Scientist: The target is the bacterial ribonuclease VapC: MNIILLDTNIVSFLYKGDSRAKQYASYLQGQRLAISFMTVAELYQWAAVRRWGAGRKKQLEESLKANYIILAFNIELCQIWREIRAVRRARGKPISPQDAWIAATALQYKLPLVTHNPADFEDIQNLEVITAVS

The starting nanobody, numbered sequentially along its chain, is: QVQLQESGGGLVQPGGSLRLSCAASGFTLRNNNMYWVRQAPEKGLEWVSVIFFGGDFTYYADSVKGRFTVSRDNAKNTLYLQMNSLKPEDAAQYYCAKINAGNFPDDSIVRGQGTQVTVSS

Backbone model:
């Protein structure tokens, strides 16, 4: 049983029951699922924008803790994050801070990243990307 | 205490049906990805199906697709596996399971004692 890191869009598809989740089920079944702290923050931002009440937010927290290894930041991660962003800026293809945190997490823990937006993670050395997008 | 208890196994003829149940206690079943796995004698564990938390999206192993249906009743905190058109190769000990999201890199599968399914003419 291996560990794989999920981008925020994959977690969102699963949570909402989005039909695109079907494209990823074969990659996910039987695996331990991990998410970055940044994915947790993005999901809470999504809940805030939709004005979820305290009970619904608590249920989200409990579900994330139950189903995902949540990978926190650390000093080494910050260095990886900066390097990713510096390389992408130098190539004229800036990466968002959020995506850089997710990519840095995958690199630090040597995990493949499952995403529906593979273009966002182009040109990141040693990052293995799994996607159903052709 | 997290506990899972499977039931509903038994002996059926080929082409028959069974419905397995998994009573969960110590956690909210709706908030967890839940799995059915099986183990035949002298074989490893085979993942049969999953139901994901939130949207109740389901996925099945190719060997059971179209014949088995996973579902849950959140009011009863119970997971089900409806098994139709049973074949001799479906004979196994069946377990419901959840994967603990423990501290990385620890692995942990929580499962019950299992329930035996036997398919013979």
């Amino acid at each position: 049983m291996n560990i794989i890191l999920l981008d925020t869009n994959i977690v969102s598809f699963l949570y909402k029951g989005d039909s695109r989740a079907k494209q990823y089920a074969s990659y996910l079944q039987g695996q331990r699922l991990a998410i970055s702290f940044m994915t947790v923050a993005e999901l809470y931002q999504w809940a805030a924008v939709r004005r979820w009440g305290a009970g619904r937010k608590k249920q989200l927290e409990e579900s994330l803790k139950a189903n995902y290894i949540i990978l926190a930041f650390n000093i080494e991660l910050c260095q990886i994050w900066r390097e990713i962003r510096a390389v992408r800026r130098a190539r004229g293809k800036p990466i968002s801070p959020q995506d850089a945190w997710i990519a840095a997490t995958a690199l630090q823990y040597k995990l493949p990243l499952v995403t529906h937006n593979p273009a966002d993670f182009e040109d990141i050395q040693n990052l293995e990307v799994i996607t159903a997008v052709s | 205490q997290v506990q899972l208890q499977e039931s509903g196994g038994g002996l059926v003829q080929p082409g028959g049906s069974l419905r397995l149940s998994c009573a969960a206690s110590g956690f909210t079943l709706r908030n967890n990805n839940m799995y059915w796995v099986r183990q035949a004698p002298e074989k490893g564990l085979e993942w049969v199906s999953v139901i994901f938390f939130g949207g109740d999206f389901t996925y099945y192993a190719d060997s059971v697709k179209g014949r088995f249906t996973v579902s849950r009743d959140n009011a009863k905190n119970t997971l089900y596996l409806q098994m139709n058109s049973l074949k001799p190769e479906d004979a196994a000990q069946y377990y419901c399971a959840k994967i603990n999201a423990g501290n990385f890199p620890d692995d942990s599968i929580v499962r019950g004692q299992g329930t035996q399914v036997t398919v013979s003419s």

Colleague: All structures and binding outcomes here are computed predictions, not laboratory measurements.

Scientist: The first round is Y59R/I99M in the binder. Y59 in CDR2 lies against target A25, S26 and Q29, and I99 in CDR3 against target M1. Is the variant predicted to bind worse?

Colleague: Yes, far worse, and it cannot be placed reliably on the target. Losing the tyrosine ring against the target helix may be costly, but either substitution could be responsible.

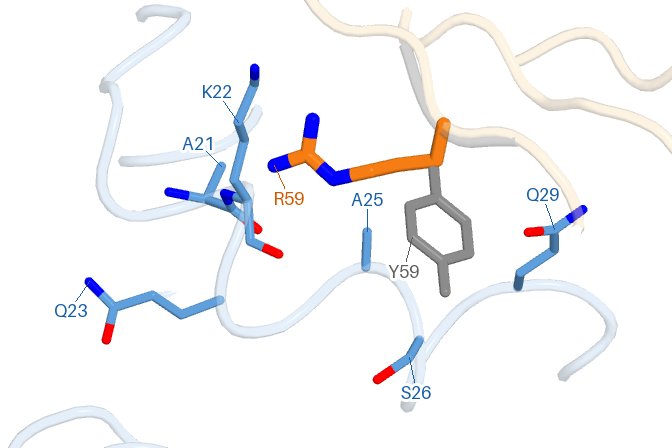
Y59R laid onto the earlier pose near target A25, S26 and Q29, with the old side chain gray, the new one orange and target residues blue. In every panel, a dashed line is a polar contact in that particular model; some don't hold up in repeat predictions, and the text doesn't count them.

Scientist: Binder G54, in CDR2, only grazes target Y15. Would you expect G54F to improve, impair or maintain binding?

Colleague: It is expected to impair it. The ring reaches target Y15, Q59 and S63, while at target R32, binder D107 gains contact and G102 loses a backbone hydrogen bond. Fitting the ring may shift CDR3 unfavorably. The starting design stays.

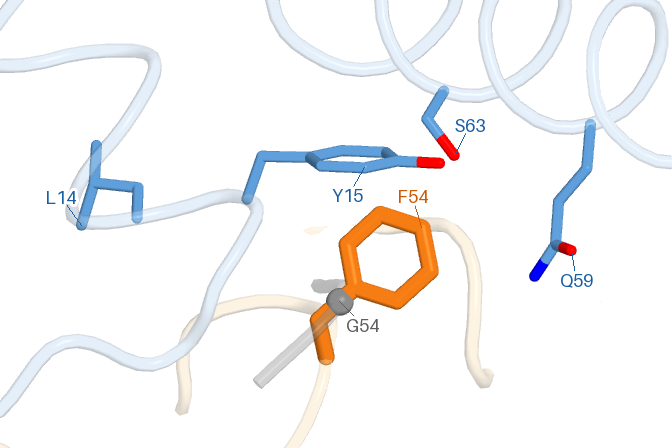
G54F beside target L14, Y15, Q59 and S63.

Scientist: Binder D56 in CDR2 has no steady partner, while F104 in CDR3 rests on target I3, I69, L71 and Y109. Does D56F/F104I favor or disfavor predicted binding?

Colleague: It favors predicted binding and becomes the best design so far. F56 meets target K16 and G17, I104 has no lasting contact in this pose, and binder Y35 picks up target Q29 and G30. The added surface contact may help, though neither substitution can be credited alone.

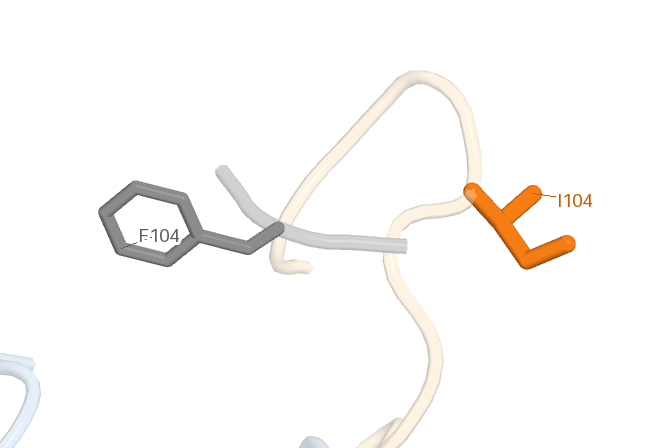
F104I, with the old binder laid onto the new pose and no target residue close enough to draw.

Scientist: Binder N32 in CDR1 brushes target A66 and N67, and A101 in CDR3 sits against target N67 and Y68. Is N32F/A101W going to bind worse?

Colleague: Yes, far worse in the prediction, with no dependable pose. Both side chains grow, so I suspect crowding around target N67.

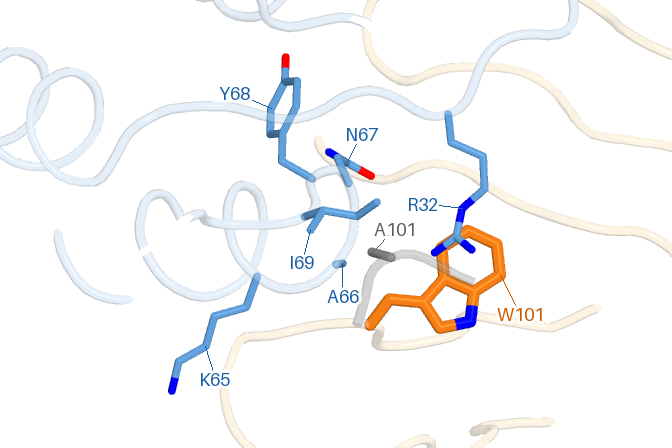
A101W near target A66, N67, Y68 and I69.

Scientist: Binder N33 in CDR1 makes a backbone hydrogen bond to target N67. What is your estimate for N33F?

Colleague: It greatly impairs predicted binding. The bond survives and the ring touches target L33 and N67, but binder Y35 loses target Q29 and G30, and binder F53 loses target Y68. The ring probably makes room by displacing its neighbors.

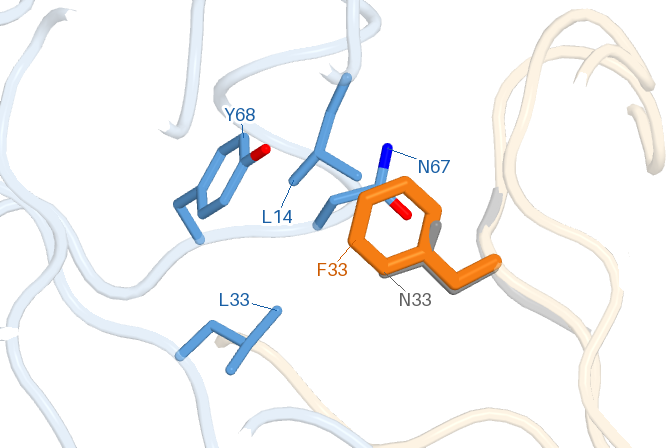
N33F among target L14, L33, N67 and Y68.

Scientist: Binder D107 in CDR3 skims target M1 and R32. Does D107T favor or disfavor binding?

Colleague: It disfavors modelled binding. Threonine settles against R32, while binder Y35 loses target G30. The closer contact may not repay the lost attraction between aspartate and arginine.

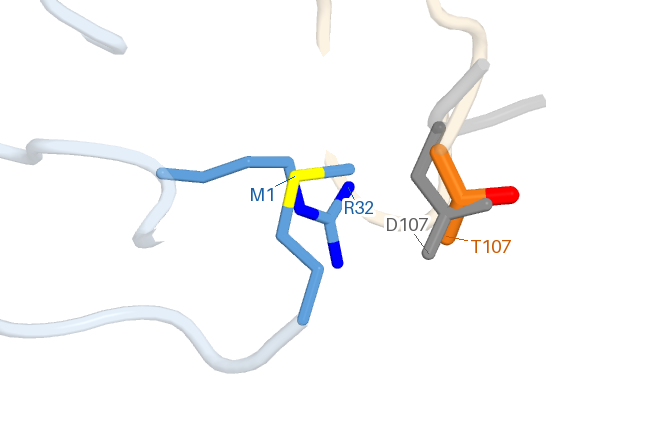
D107T beside target M1 and R32.

Scientist: D107R replaces that same aspartate near target M1 and R32. Will this variant bind worse?

Colleague: Yes, it is predicted to be worse. R107 makes only glancing contact with target R32. Both a neutral and a positive replacement fall short, suggesting that the negative charge is useful.

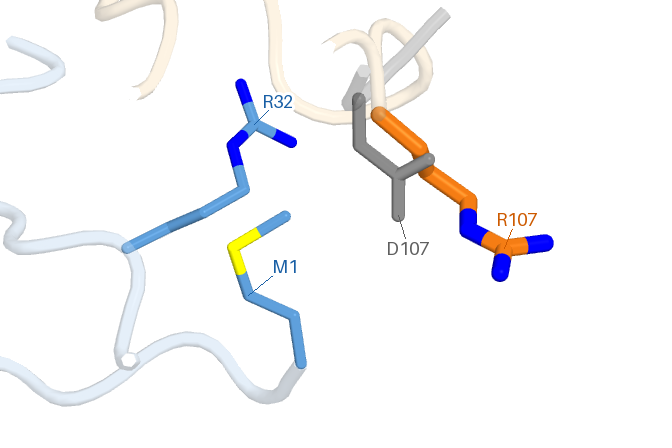
D107R beside target M1 and R32.

Scientist: Next is N33F/A101S. Binder N33 has its backbone bond to target N67, and A101 touches target N67 and Y68. Does the pair improve, impair or maintain binding?

Colleague: It is computed to impair it severely. F33 contacts target L14, L33, N67 and Y68, and S101 adds hydrogen bonds to the backbone of target K65 and A66. Yet binder Y35, F53 and F57 lose target G30, Y68 and L14, respectively. N33F alone is similarly damaging, so the serine's effect is unclear.

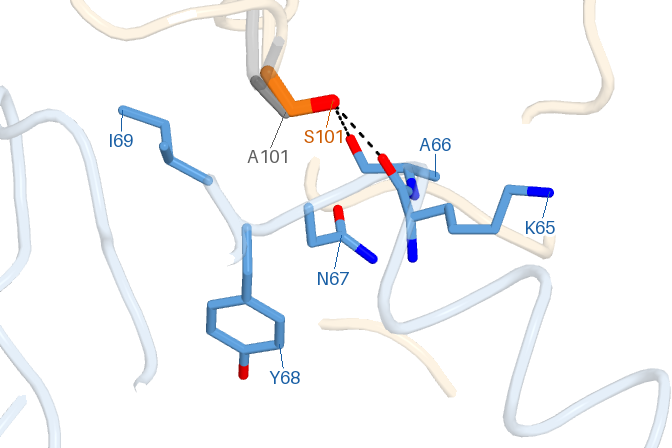
A101S near target K65, A66, N67 and Y68.

Scientist: In the best design so far, binder G54 has no steady target contact. Does G54F favor or disfavor binding here?

Colleague: It favors predicted binding and is carried forward. F54 lies against target Y15 and Q59, with no contacts lost elsewhere. The same substitution hurts the starting design, so D56F/F104I apparently changes how well the ring is accommodated.

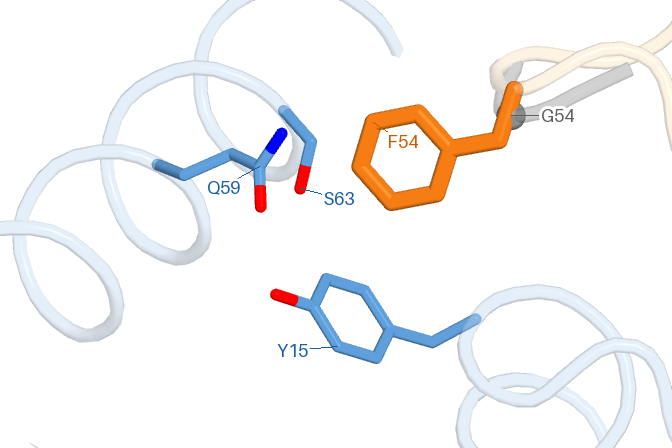
G54F beside target Y15, Q59 and S63.

Scientist: Binder G55 in CDR2 has no regular partner, and A101 still meets target N67 and Y68. Is G55S/A101S going to bind worse?

Colleague: Yes, the prediction is far worse. S55 finds no steady contact. S101 hydrogen bonds to the backbone of target K65 and keeps Y68, but binder Y35 lets go of target G30, and framework W47 of target M1. Glycine may permit a turn that serine strains, or the hydroxyl at 101 may shift the binder; this round cannot separate them.

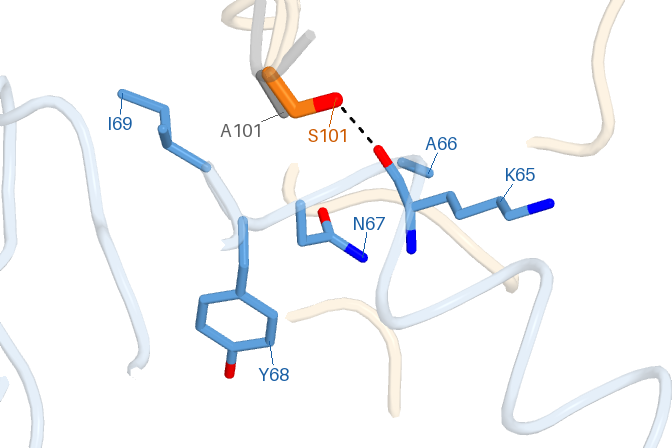
A101S near target K65, N67 and Y68.

Scientist: In CDR1, binder R30 lightly touches target Q59, as N32 does target A66 and N67. How would you estimate the effect of R30S/N32Y?

Colleague: It sharply impairs predicted binding, leaving no trustworthy pose. This is again a pair with an aromatic at 32, which hints at limited room, although losing the arginine could also matter.

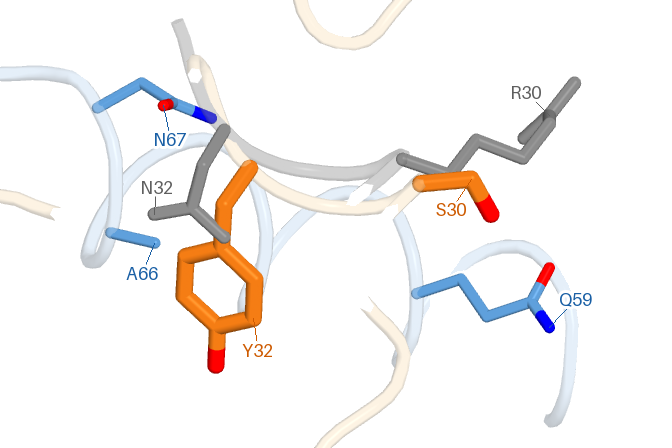
R30S/N32Y near target Q59, A66 and N67.

Scientist: With F54 in place, binder N33 retains its backbone bond to target N67. Does N33F now favor or disfavor binding?

Colleague: It strongly disfavors modelled binding. The ring meets target L33, N67 and Y68, but binder Y35 loses its hold on target G30, and F57 on target L14. Once more, new contacts seem to come at the expense of established ones.

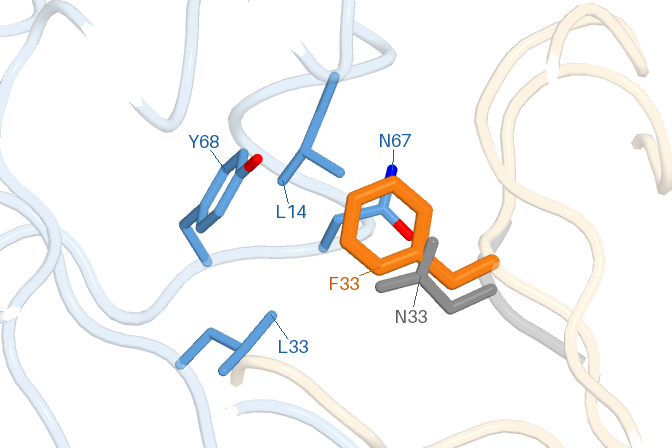
N33F among target L14, L33, N67 and Y68.

Scientist: Binder F54 covers target Y15 and Q59, and F56 covers target K16 and G17. Is F54L/F56R going to bind worse?

Colleague: Yes, it is predicted to be far worse. L54 keeps the same partners, R56 keeps only K16, and binder Y35 comes away from target Q29 and G30. Repulsion between arginine and that lysine is plausible, but the leucine cannot be ruled out.

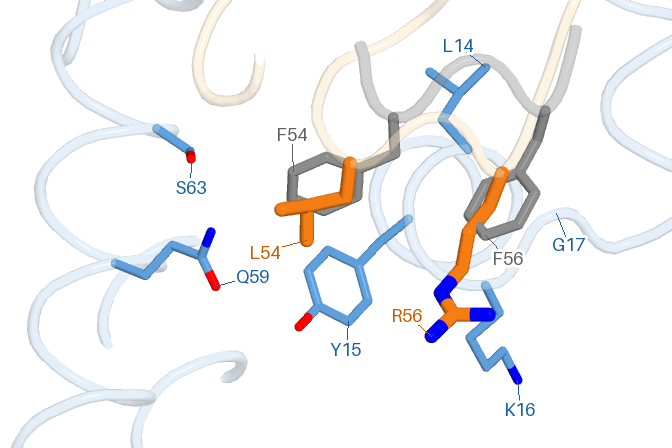
F54L/F56R beside target Y15, K16, G17 and Q59.

Scientist: Binder P105 in CDR3 just grazes target R32. Should P105N improve, impair or maintain binding?

Colleague: It is expected to improve it, giving a new best design so far. N105 also only grazes R32, and binder I104 loses a contact it has by now made with target I69. The contacts don't explain the gain; removing proline may let the loop relax.

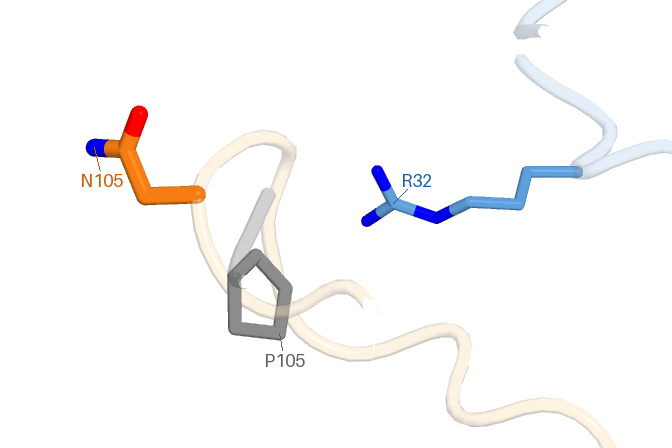
P105N beside target R32.

Scientist: F54G/F56D restores the binder's starting residues, removing the rings on target Y15, Q59, K16 and G17. Does that favor or disfavor binding?

Colleague: It does neither: predicted binding is about the same, and the best design so far keeps both rings. G54 brushes Y15, and D56 has no steady partner. Binder Y35 loses target G30 and F53 loses target L14, but binder N31 gains a hydrogen bond to target Q59 and contact with S63, which may compensate.

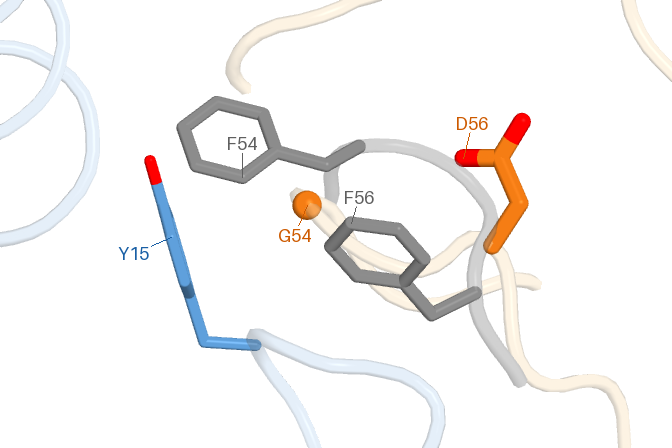
F54G/F56D near target Y15, with the old binder laid onto the new pose.

Scientist: Binder F57 in CDR2 nestles among target L14, G17, D18, S19, A21 and K22. Is F57A going to bind worse?

Colleague: Yes, worse by prediction. Alanine scarcely reaches A21, and binder Y35 loses target G30. A methyl group presumably leaves much of the ring's space empty.

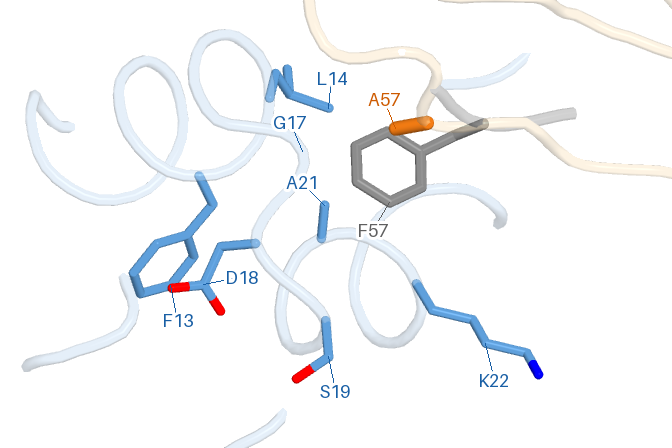
F57A among target L14, G17, D18, A21 and K22.

Scientist: And your estimate for F57W, which enlarges the ring in that same patch between target L14 and K22?

Colleague: It impairs computed binding. Tryptophan keeps the other partners but misses L14. Its shape may prevent it from seating against the leucine as phenylalanine does.

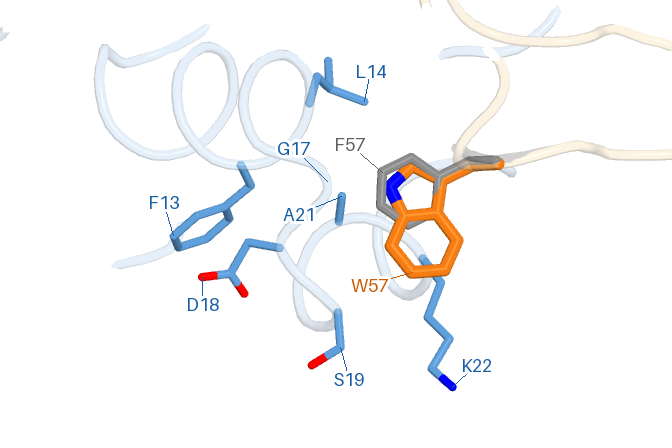
F57W among target L14, G17, D18, A21 and K22.

Scientist: Does F57D, replacing that phenylalanine with an acid, favor or disfavor binding?

Colleague: It heavily disfavors predicted binding. Aspartate only skims target G17, D18, A21 and K22, while binder F53 loses target L14 and Y35 loses target G30. Beyond removing the ring, it puts negative charge near target D18, which may be why it fares worse than alanine.

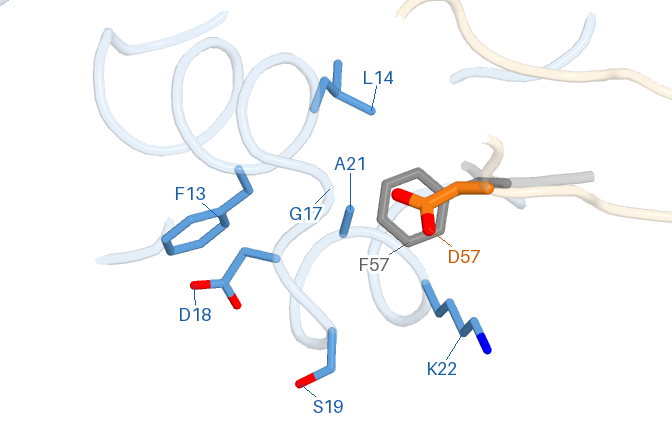
F57D among target L14, G17, D18, A21 and K22.

Scientist: Which design is best overall?

Colleague: The one carrying G54F/D56F/F104I/P105N, predicted to bind far better than the start, with a confidently modelled interface: QVQLQESGGGLVQPGGSLRLSCAASGFTLRNNNMYWVRQAPEKGLEWVSVIFFFGFFTYYADSVKGRFTVSRDNAKNTLYLQMNSLKPEDAAQYYCAKINAGNINDDSIVRGQGTQVTVSS

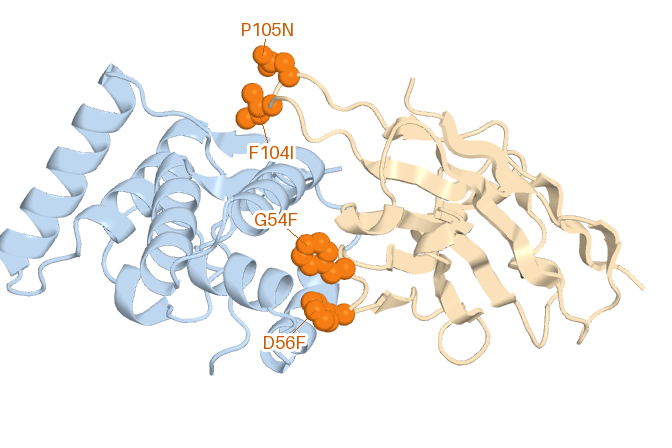
The final complex, with the target pale blue, the binder pale orange and the G54F/D56F/F104I/P105N side chains as orange spheres.

Scientist: What does this target want from a binder?

Colleague: The predictions favor an aromatic CDR2 along target L14 to Q29, built on binder F52, F53, F57 and Y59. At 57, phenylalanine beats the smaller, larger and acidic alternatives tried. F54 and F56 extend that surface, though together they can revert with little change once N105 is present. Binder Y35 lies against target Q29 and G30, and many poorer variants loosen that contact.

In CDR3, they favor an acidic D107 beside target R32, which also takes backbone hydrogen bonds from binder N103, I104 and D106, and they prefer asparagine to proline at 105. In the final model, binder I104 rests on target I3, L71 and Y109, while binder W47, I99 and I109 surround target M1, all largely nonpolar pairings.

Around target N67, they favor keeping the compact binder residues N31, N32, N33 and A101. They argue against phenylalanine at 33 and, less certainly because the substitutions come in pairs, against aromatics at 32, tryptophan or serine at 101, and arginine at 56 or 59.